# Nanobody design against a bacterial DUF3764 domain-containing protein

Target, a bacterial DUF3764 domain-containing protein: MMRLLINFEISKSYAEWKAVFDEHKGARDAANIKDVFVGVEAANPHKVHLMFEVADMAAIQAFMQSPENAATIEKAGHIVESTVMVPLAD

Starting nanobody, numbered sequentially along the chain: QVQLQESGGGLVQAGGSLRLSCAVSGITVSDLWMYWYRQAPGKQRELVAIIVWGGITKYADSAKGRFTISRDNTKNTVYLQMDNLKPEDTAVYYCNAKFFNVDYWGQGTQVTVSS

Predicted starting complex, target first:
């Protein structure tokens, strides 16, 4: 089990992004991906930070490669090229 | 050990085409976020195209409609098809691979577009 710290920019408001993110919860649950936290920078409301807990690197890669996730990213306004993903060790 | 090797650069007349290749060894290309950057003399390196997990692609404004990034998982290789080339496209082109927060870079391949 590993934790993955993620940050990225969004082209929509945080509220709009968050609505799509919350709508996608069922897919994360089915993939055994736990939302540890999610938020937006207080000084930059277009910069999202979140943490997932996942089984391993392969599990998150499989989820992120799915066509459903690709559609969700586009709908949410996630600016893909801004994405930083950091695996954490305990 | 992960290695990236670019090829396919060269001299081409304006309006011509080139296909750049980035051969990846030591890691499966579909596990990577793959980027093409270019750097002209005296300028900062700029992003040209991205292909990420799930086949999502993005392009810089200067490349849209003329360049296409693609991935061949059987050859473990990423391509940049460059059409309707202009002198402004003259640069060293670099492939870059990102595996989460780890970056890998190729050595670059020169593209020169003559008028």
């Amino acid at each position: 089990m590993m934790r993955l710290l993620i940050n990225f920019e969004i082209s929509k408001s945080y509220a709009e992004w968050k609505a799509v993110f919350d709508e996608h919860k069922g897919a994360r649950d089915a993939a055994n991906i736990k939302d540890v936290f999610v938020g937006v920078e207080a000084a930059n409301p277009h910069k999202v930070h979140l943490m997932f807990e996942v089984a391993d690197m392969a599990a998150i890669q499989a989820f992120m490669q799915s066509p459903e996730n690709a559609a969700t990213i586009e709908k949410a306004g996630h600016i893909v090229e801004s994405t930083v993903m950091v695996p954490l060790a305990d | 050990q992960v290695q990236l090797q670019e090829s396919g650069g060269g001299l081409v007349q304006a309006g011509g085409s080139l296909r750049l290749s980035c051969a990846v060894s030591g890691i499966t290309v579909s596990d990577l976020w793959m980027y093409w950057y270019r750097q002209a003399p005296g300028k900062q390196r700029e992003l040209v195209a991205i292909i990420v997990w799930g086949g999502i692609t993005k392009y810089a404004d200067s490349a849209k409609g003329r360049f296409t990034i693609s991935r061949d998982n059987t050859k473990n290789t990423v391509y940049l098809q460059m059409d309707n080339l202009k002198p402004e496209d003259t640069a060293v082109y670099y492939c870059n691979a990102k595996f989460f927060n780890v970056d890998y870079w190729g050595q670059g391949t020169q593209v020169t577009v003559s008028s």

All structures and changes in binding described here come from computation, not from measurement.

## 1. Positions 31, 33 and 53

The candidate with D31L, W33F and W53F ranks far worse than the starting design, which remains the template. In the template, the nanobody's Asp31 (CDR1) lies against target Gln61 and makes a backbone hydrogen bond to it. Trp33 (CDR1) covers target Val80, Thr83 and Met85, while Trp53 (CDR2) meets target Gln61, Met64, Gln65 and Met85. The candidate has no reliable pose, perhaps because two smaller rings leave this largely nonpolar surface underfilled.

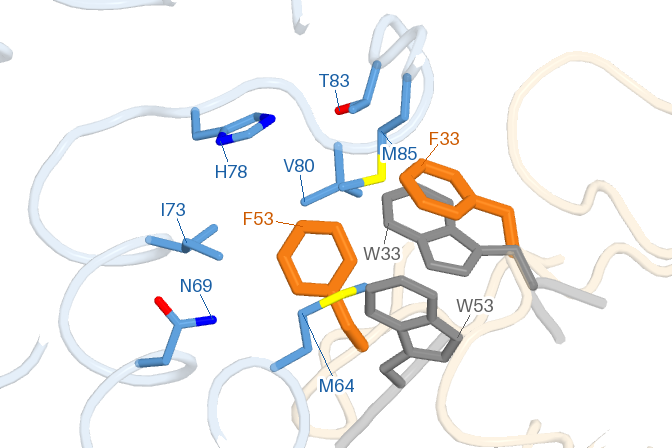
W53F and W33F near target Met64, Ile73, Val80 and Met85, with old side chains gray, new ones orange and target residues blue. Only one of the repeated predictions is pictured each time, with dashes for its possible hydrogen bonds; only those that persist from model to model count as bonds in the text.

## 2. Positions 50, 53 and 100

With I50V, W53R and F100Y, predicted affinity falls sharply. The template's Ile50 (CDR2) touches target Glu81, and its Phe100 (CDR3) nestles among target Leu4, Met57, Ile60, Gln61, Met85 and Pro87. Tyrosine would bring a hydroxyl into that mostly hydrophobic pocket, and Arg53 would put a charge beside the target's methionines. Either could be costly, but the placement is too uncertain to tell.

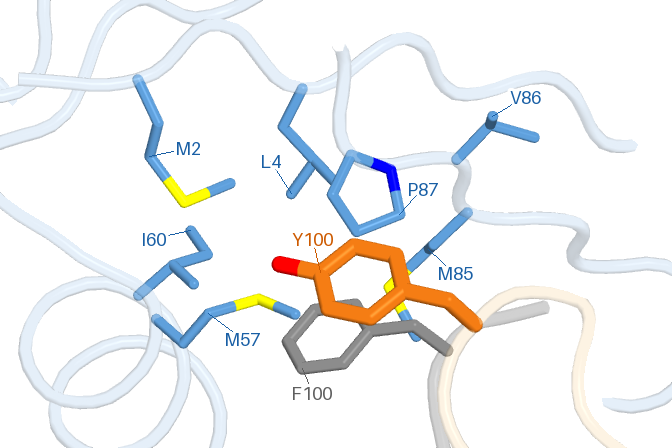
F100Y among target Leu4, Met57, Ile60, Met85 and Pro87.

## 3. Positions 30 and 58

S30I with K58R is predicted to improve binding, and this candidate becomes the template. In CDR2, Arg58 keeps the lysine's packing against target Val80 and adds a salt bridge to target Glu74. Arginine's broad guanidinium group can reach and pair with a carboxylate where lysine's amine does not. In CDR1, Ile30 retains the serine's hydrogen bond to target Gln65, which uses the backbone. The salt bridge is the likelier source of the gain, although neither swap is tested alone.

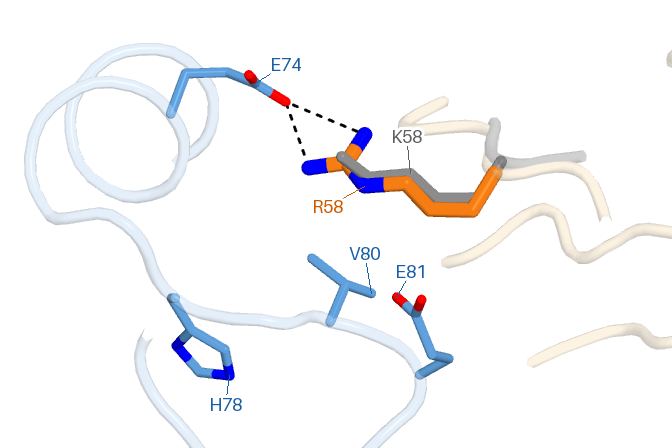
K58R beside target Glu74, His78, Val80 and Glu81.

## 4. Positions 31, 58 and 100

Combining D31Y, R58N and F100W is predicted to be strongly deleterious, and the model cannot place the nanobody with confidence. Asn58 is short and neutral, so it cannot reproduce the salt bridge to target Glu74. Trp100 may also be too large for the pocket that holds phenylalanine, while Tyr31 adds bulk near target Gln61.

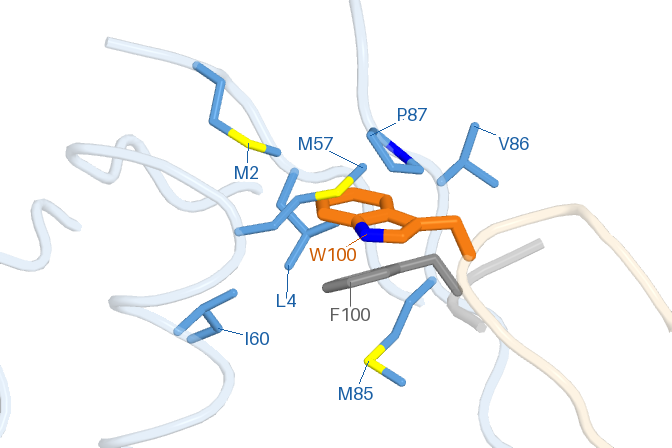
F100W with target Leu4, Met57, Ile60, Met85 and Pro87.

## 5. Positions 99 and 100

The modelled interface deteriorates badly with F99H and F100D. The template's two CDR3 phenylalanines both touch target Met57, with Phe100 reaching the rest of the pocket as well. Histidine is more polar, and burying an aspartate among nonpolar groups means stripping water from an unpaired charge. That plausibly explains why no dependable pose emerges.

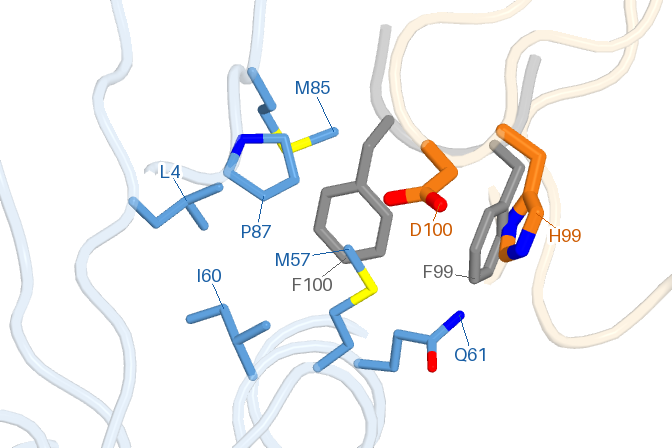
F100D and F99H near target Leu4, Met57, Ile60 and Met85.

## 6. Positions 31, 33 and 100

D31T, W33F and F100R together rank far below the template and leave the binding mode unresolved. Arginine appears no better suited than aspartate to the pocket around target Leu4 and Ile60, whose lining offers no acidic partner. The smaller ring at nanobody position 33 and the loss of the Asp31 carboxylate may contribute too.

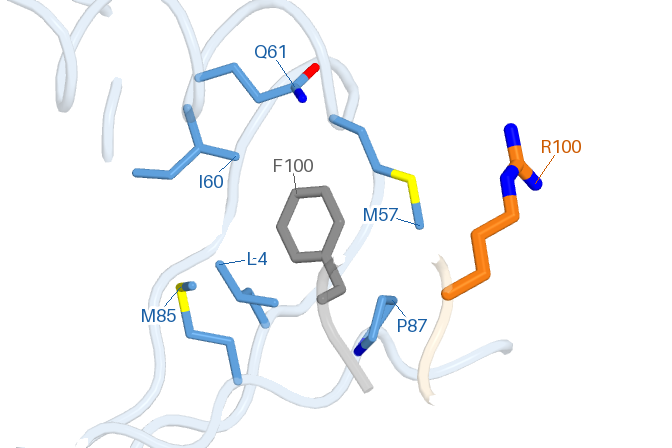
F100R amid target Leu4, Met57, Ile60, Gln61 and Met85.

## 7. Positions 101 and 102

The CDR3 pair N101D and V102L is predicted to impair binding severely. The template's Asn101 rests on target Val86 and forms a main-chain hydrogen bond with the backbone of Met85, in a target strand. Its neighbour Val102 has no consistent contact with the target. Both swaps are modest, and with no trustworthy pose for the candidate, the contacts do not explain so large a loss.

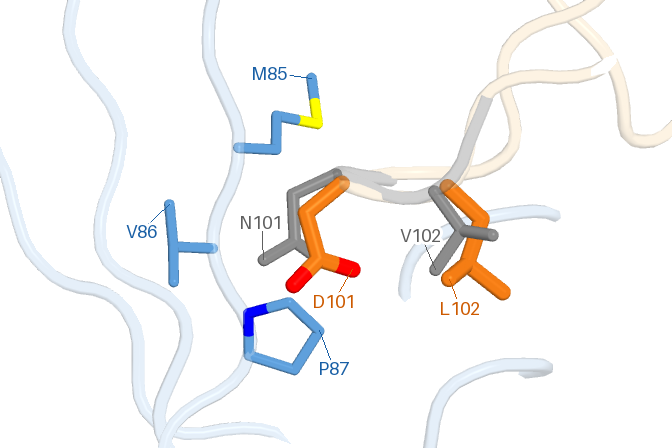
N101D and V102L alongside target Met85, Val86 and Pro87.

## 8. Positions 33, 53 and 58

Predicted affinity drops steeply for W33F, W53F and R58K, and the docking becomes uncertain. Position 58 returns to lysine, which made no salt bridge to target Glu74 in the starting design. That design still had a defined interface, so suspicion falls more on the two tryptophan swaps, which are shared with candidate 1 and shrink the ring area available to target Met64, Val80 and Met85.

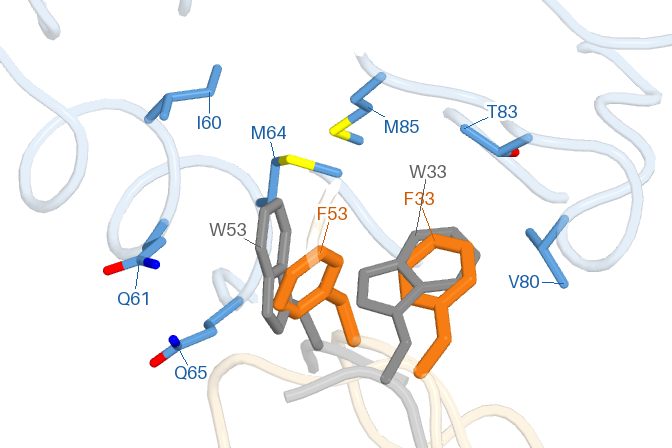
W53F and W33F facing target Gln61, Met64, Val80, Thr83 and Met85.

## 9. Positions 31, 50 and 100

The candidate carrying D31L, I50L and F100T ranks much worse. Ile50 only grazes target Glu81 in this template, so it has little direct contact to lose. Thr100 is small and partly polar, and would leave much of the pocket between target Met57 and Met85 empty. It is the more obvious suspect, though Leu31 also changes a contact residue and no clear pose is found.

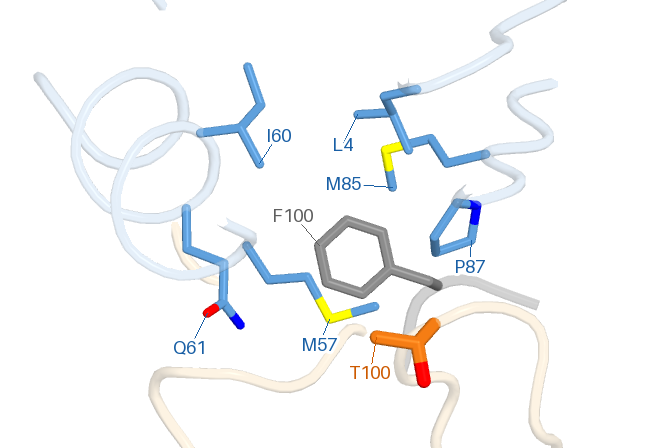
F100T surrounded by target Leu4, Met57, Ile60, Met85 and Pro87.

## 10. Positions 30, 33 and 56

I30S, W33F and I56S are predicted to be highly deleterious as a set. Ser30 simply restores the starting residue. In CDR2, however, the template's Ile56 lies on target Ala70 and Ile73, a nonpolar helical patch that serine would cover poorly. Together with the smaller ring at position 33, this may be why the candidate lacks a settled pose.

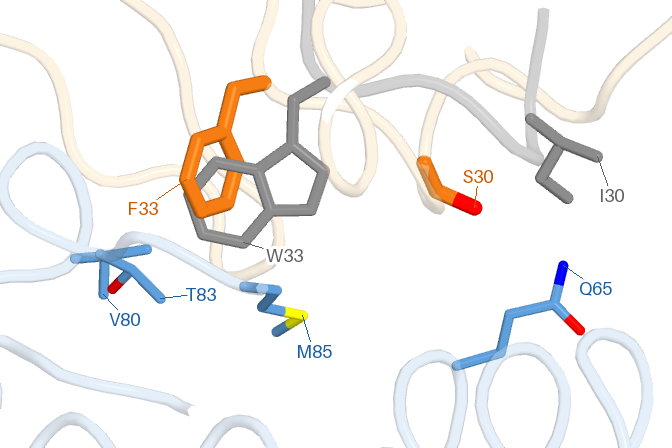
W33F and I30S with target Gln65, Val80, Thr83 and Met85.

## 11. Positions 53 and 100

With W53Y and F100L, the modelled interface deteriorates greatly and no convincing arrangement remains. Tyr53 is still aromatic but offers less surface to target Met64 and Met85. Leu100 is still hydrophobic but lacks the flat ring. Keeping the general chemical class at both positions is not enough, which suggests that shape matters for at least one.

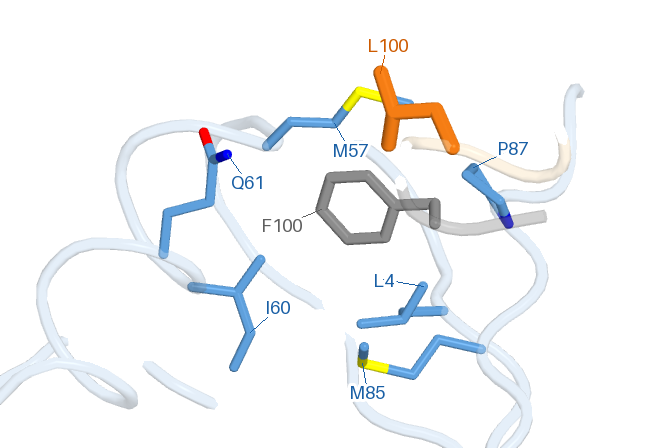
F100L near target Leu4, Met57, Ile60, Gln61 and Met85.

## 12. Positions 50, 56 and 100

The swaps I50V, I56L and F100L lower predicted affinity by a wide margin, leaving the pose in doubt. Val50 trims a marginal contact residue, and Leu56 moves the branch point of the side chain facing target Ala70 and Ile73. Here Leu100 appears with Trp53 intact. Its presence in two poorly ranked candidates fits a pocket that prefers phenylalanine, without proving it.

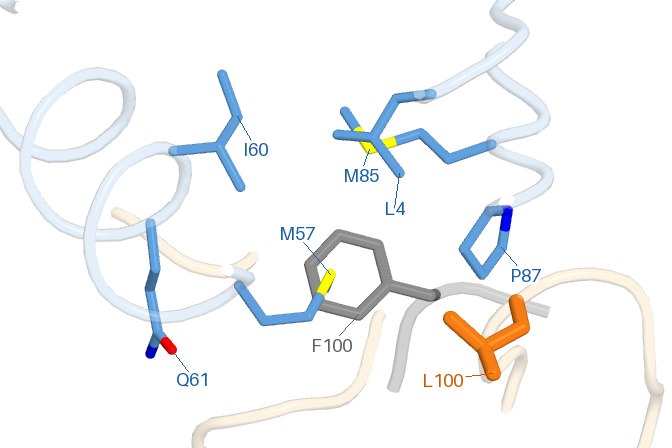
F100L with target Leu4, Ile60, Met85 and Pro87.

## 13. Positions 31 and 56

D31G plus I56V ranks far worse, even though every aromatic contact residue is retained. Glycine removes the side chain lying against target Gln61 and may loosen CDR1, while valine has one carbon fewer to offer target Ala70 and Ile73. The model yields no secure pose, so these remain possible explanations for a large effect from small changes.

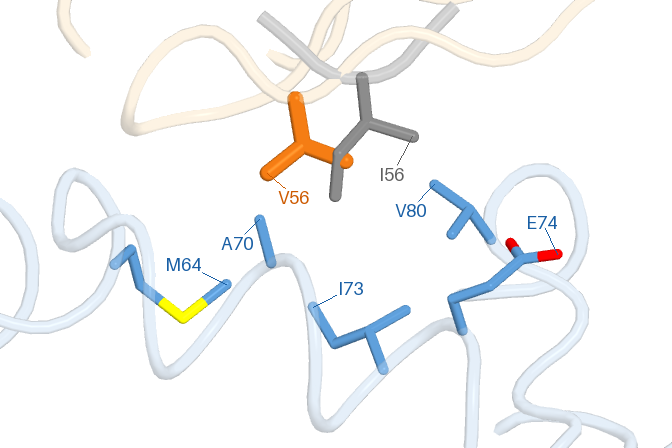
I56V near target Met64, Ala70, Ile73, Glu74 and Val80.

## 14. Positions 99 and 100

F99L and F100M are predicted to impair binding heavily, and the nanobody's position becomes ambiguous. Both CDR3 side chains stay nonpolar, but neither has a ring to lay against target Met57. Methionine sulfur often interacts favorably with aromatic rings, and a flexible Met100 may also fill the pocket less snugly than phenylalanine.

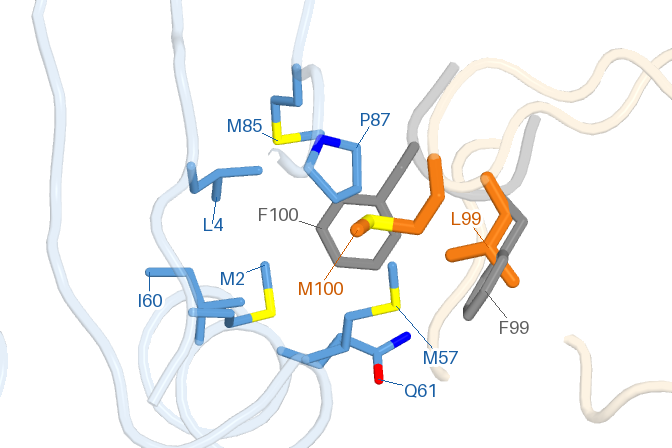
F100M and F99L beside target Leu4, Met57, Ile60 and Met85.

## 15. Positions 30 and 100

For I30Y with F100I, predicted affinity falls a long way and no pose stands out. The template's residue 30 bonds to target Gln65 through its backbone, which tyrosine could in principle still do. Isoleucine at position 100 branches close to the main chain and may not reach as far toward target Leu4 and Ile60 as the ring does.

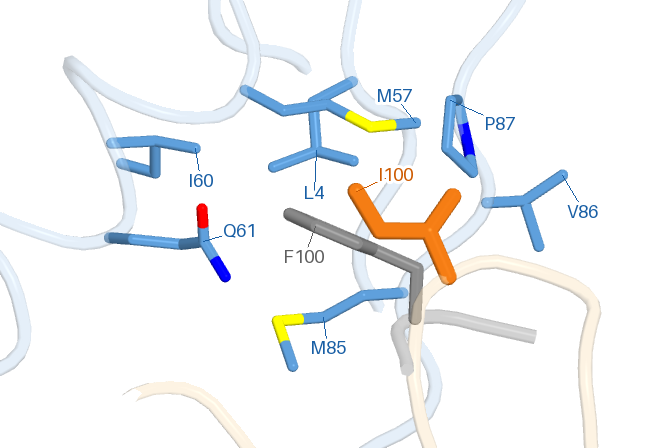
F100I among target Leu4, Met57, Ile60, Met85 and Val86.

## 16. Positions 28, 55 and 101

The modelled interface improves greatly with T28P, G55D and N101D, making this candidate the new template. Position 28 (CDR1) and position 55 (CDR2) have no persistent target contact before or after. Asp101 still rests on target Val86 but loses the backbone hydrogen bond to Met85.

Other contacts shift. The nanobody's Trp53 leaves target Gln61 and gains Ile73 and His78, Ile30 now lies against target Gln65, and Trp33 and Val52 lose contact with target Val80. Proline and the replacement of a glycine both restrict backbone motion, so the loops may be held in a better-fitting shape, but no single swap can be credited. N101D also appeared in candidate 7, so that loss may reflect V102L or the different context.

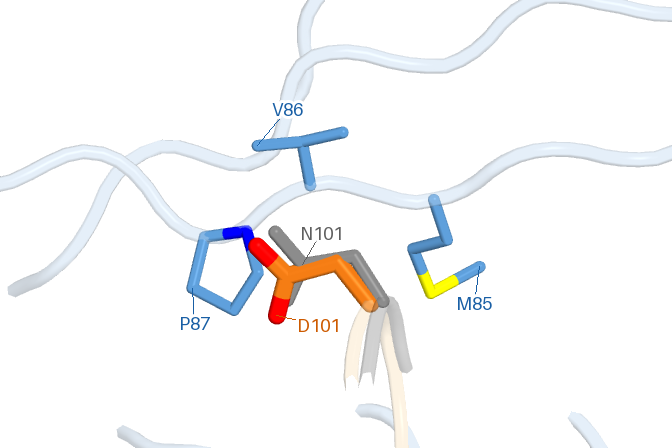
N101D next to target Met85, Val86 and Pro87.

## 17. Positions 30 and 99

I30Y with F99Y ranks worse than the new template, which is kept. Tyr30 preserves both the backbone hydrogen bond and the packing with target Gln65. Tyr99 only brushes target Met57 and Gln61, whereas phenylalanine sat against Met57, and the nanobody's Arg58 loses its contact with target Val80. The added hydroxyl at position 99 may disturb the ring's seating, though Tyr30 could share responsibility.

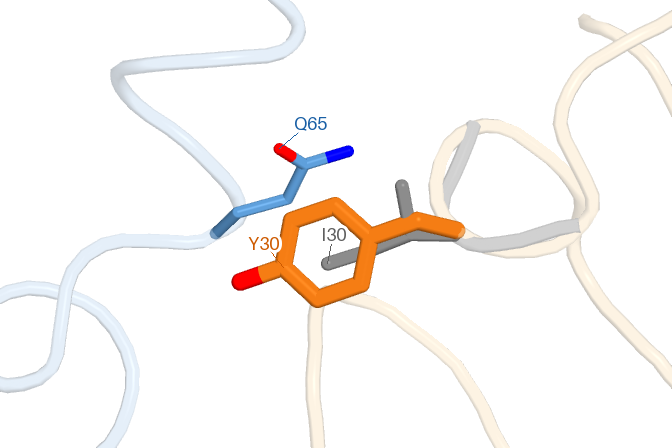
I30Y beside target Gln65.

## 18. Positions 30, 31 and 50

Together, I30L, D31Q and I50R are predicted to be very deleterious, with no reliable placement. In this template, Asp31 has a hydrogen bond to target Gln65 as well as its contacts with Gln61, and the longer, neutral glutamine may not preserve that geometry. Leu30 reshapes another contact with Gln65. Arg50 might seem a natural partner for target Glu81, but any attraction fails to rescue this combination.

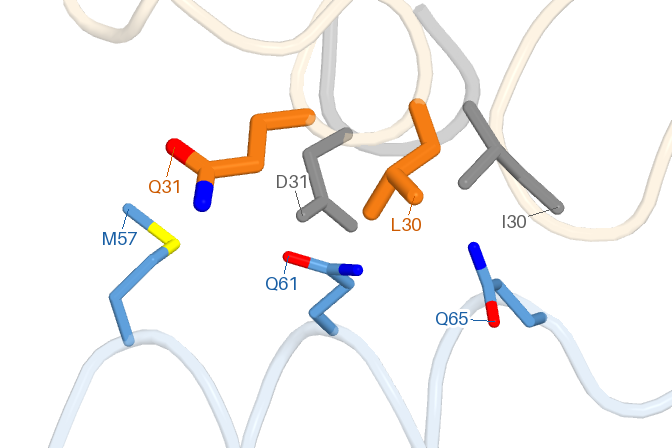
D31Q and I30L near target Met57, Gln61 and Gln65.

## 19. Positions 31 and 100

The candidate with D31Y and F100W ranks far worse and has no well-defined pose. It repeats two swaps from candidate 4 while keeping Arg58, so the pair can be damaging even with that arginine present. Tyr31 may disrupt the contacts with target Gln61 and Gln65, and Trp100 may overfill the pocket.

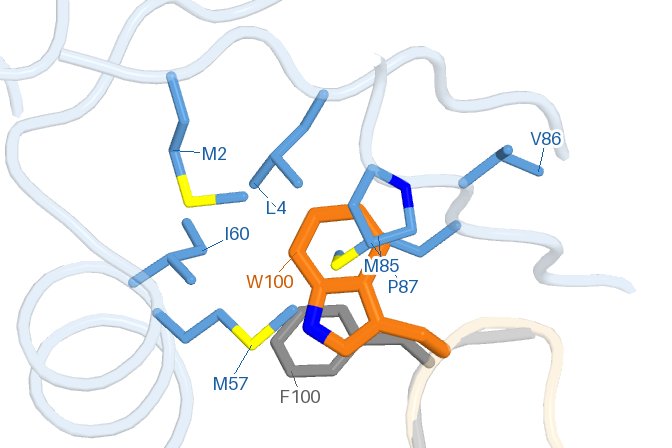
F100W against target Leu4, Met57, Ile60, Met85 and Pro87.

## The final design and what the target favors

Candidate 16 is the best overall, carrying T28P, S30I, G55D, K58R and N101D. It ranks far better than the starting design, and its interface is predicted with confidence.

Final sequence: QVQLQESGGGLVQAGGSLRLSCAVSGIPVIDLWMYWYRQAPGKQRELVAIIVWGDITRYADSAKGRFTISRDNTKNTVYLQMDNLKPEDTAVYYCNAKFFDVDYWGQGTQVTVSS

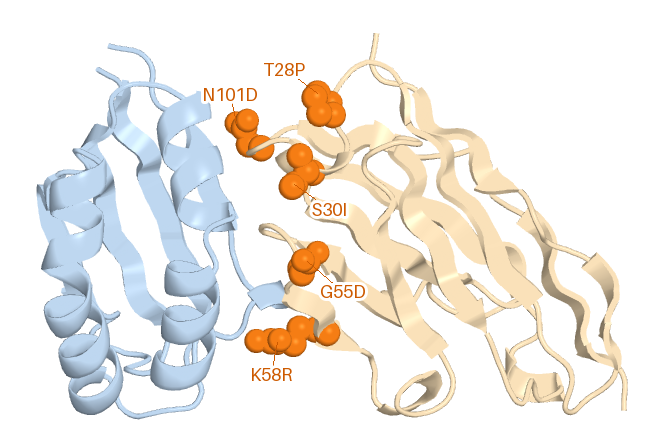
The whole final complex, with the target pale blue, the nanobody pale orange and side chains that differ from the start as orange spheres.

The predictions favor an aromatic core. The nanobody's Phe100 fills the pocket of target Leu4, Met57, Ile60, Gln61, Met85 and Pro87, with Phe99 alongside on Met57. Trp33 covers target Thr83 and Met85, and Trp53 spans target Met64, Ile73, His78, Val80 and Thr83.

Around that core, they favor isoleucine at position 56 for target Ala70, Ile73 and Val80, and arginine at 58 to pair with target Glu74. Ile30 and the short, polar Asp31 engage target Gln65, with Asp31 also bonding to Gln61. Ile50 and Asp101 add contacts with target Glu81 and Val86, respectively. Pro28 and Asp55 belong to the favored combination despite making no steady contact.

The predictions argue against replacing either tryptophan, altering Asp31, or changing the size, shape or polarity of Phe100, since every candidate doing so ranks far worse. These swaps always come in groups, so the evidence is firmer for preserving the set than for the importance of any one residue.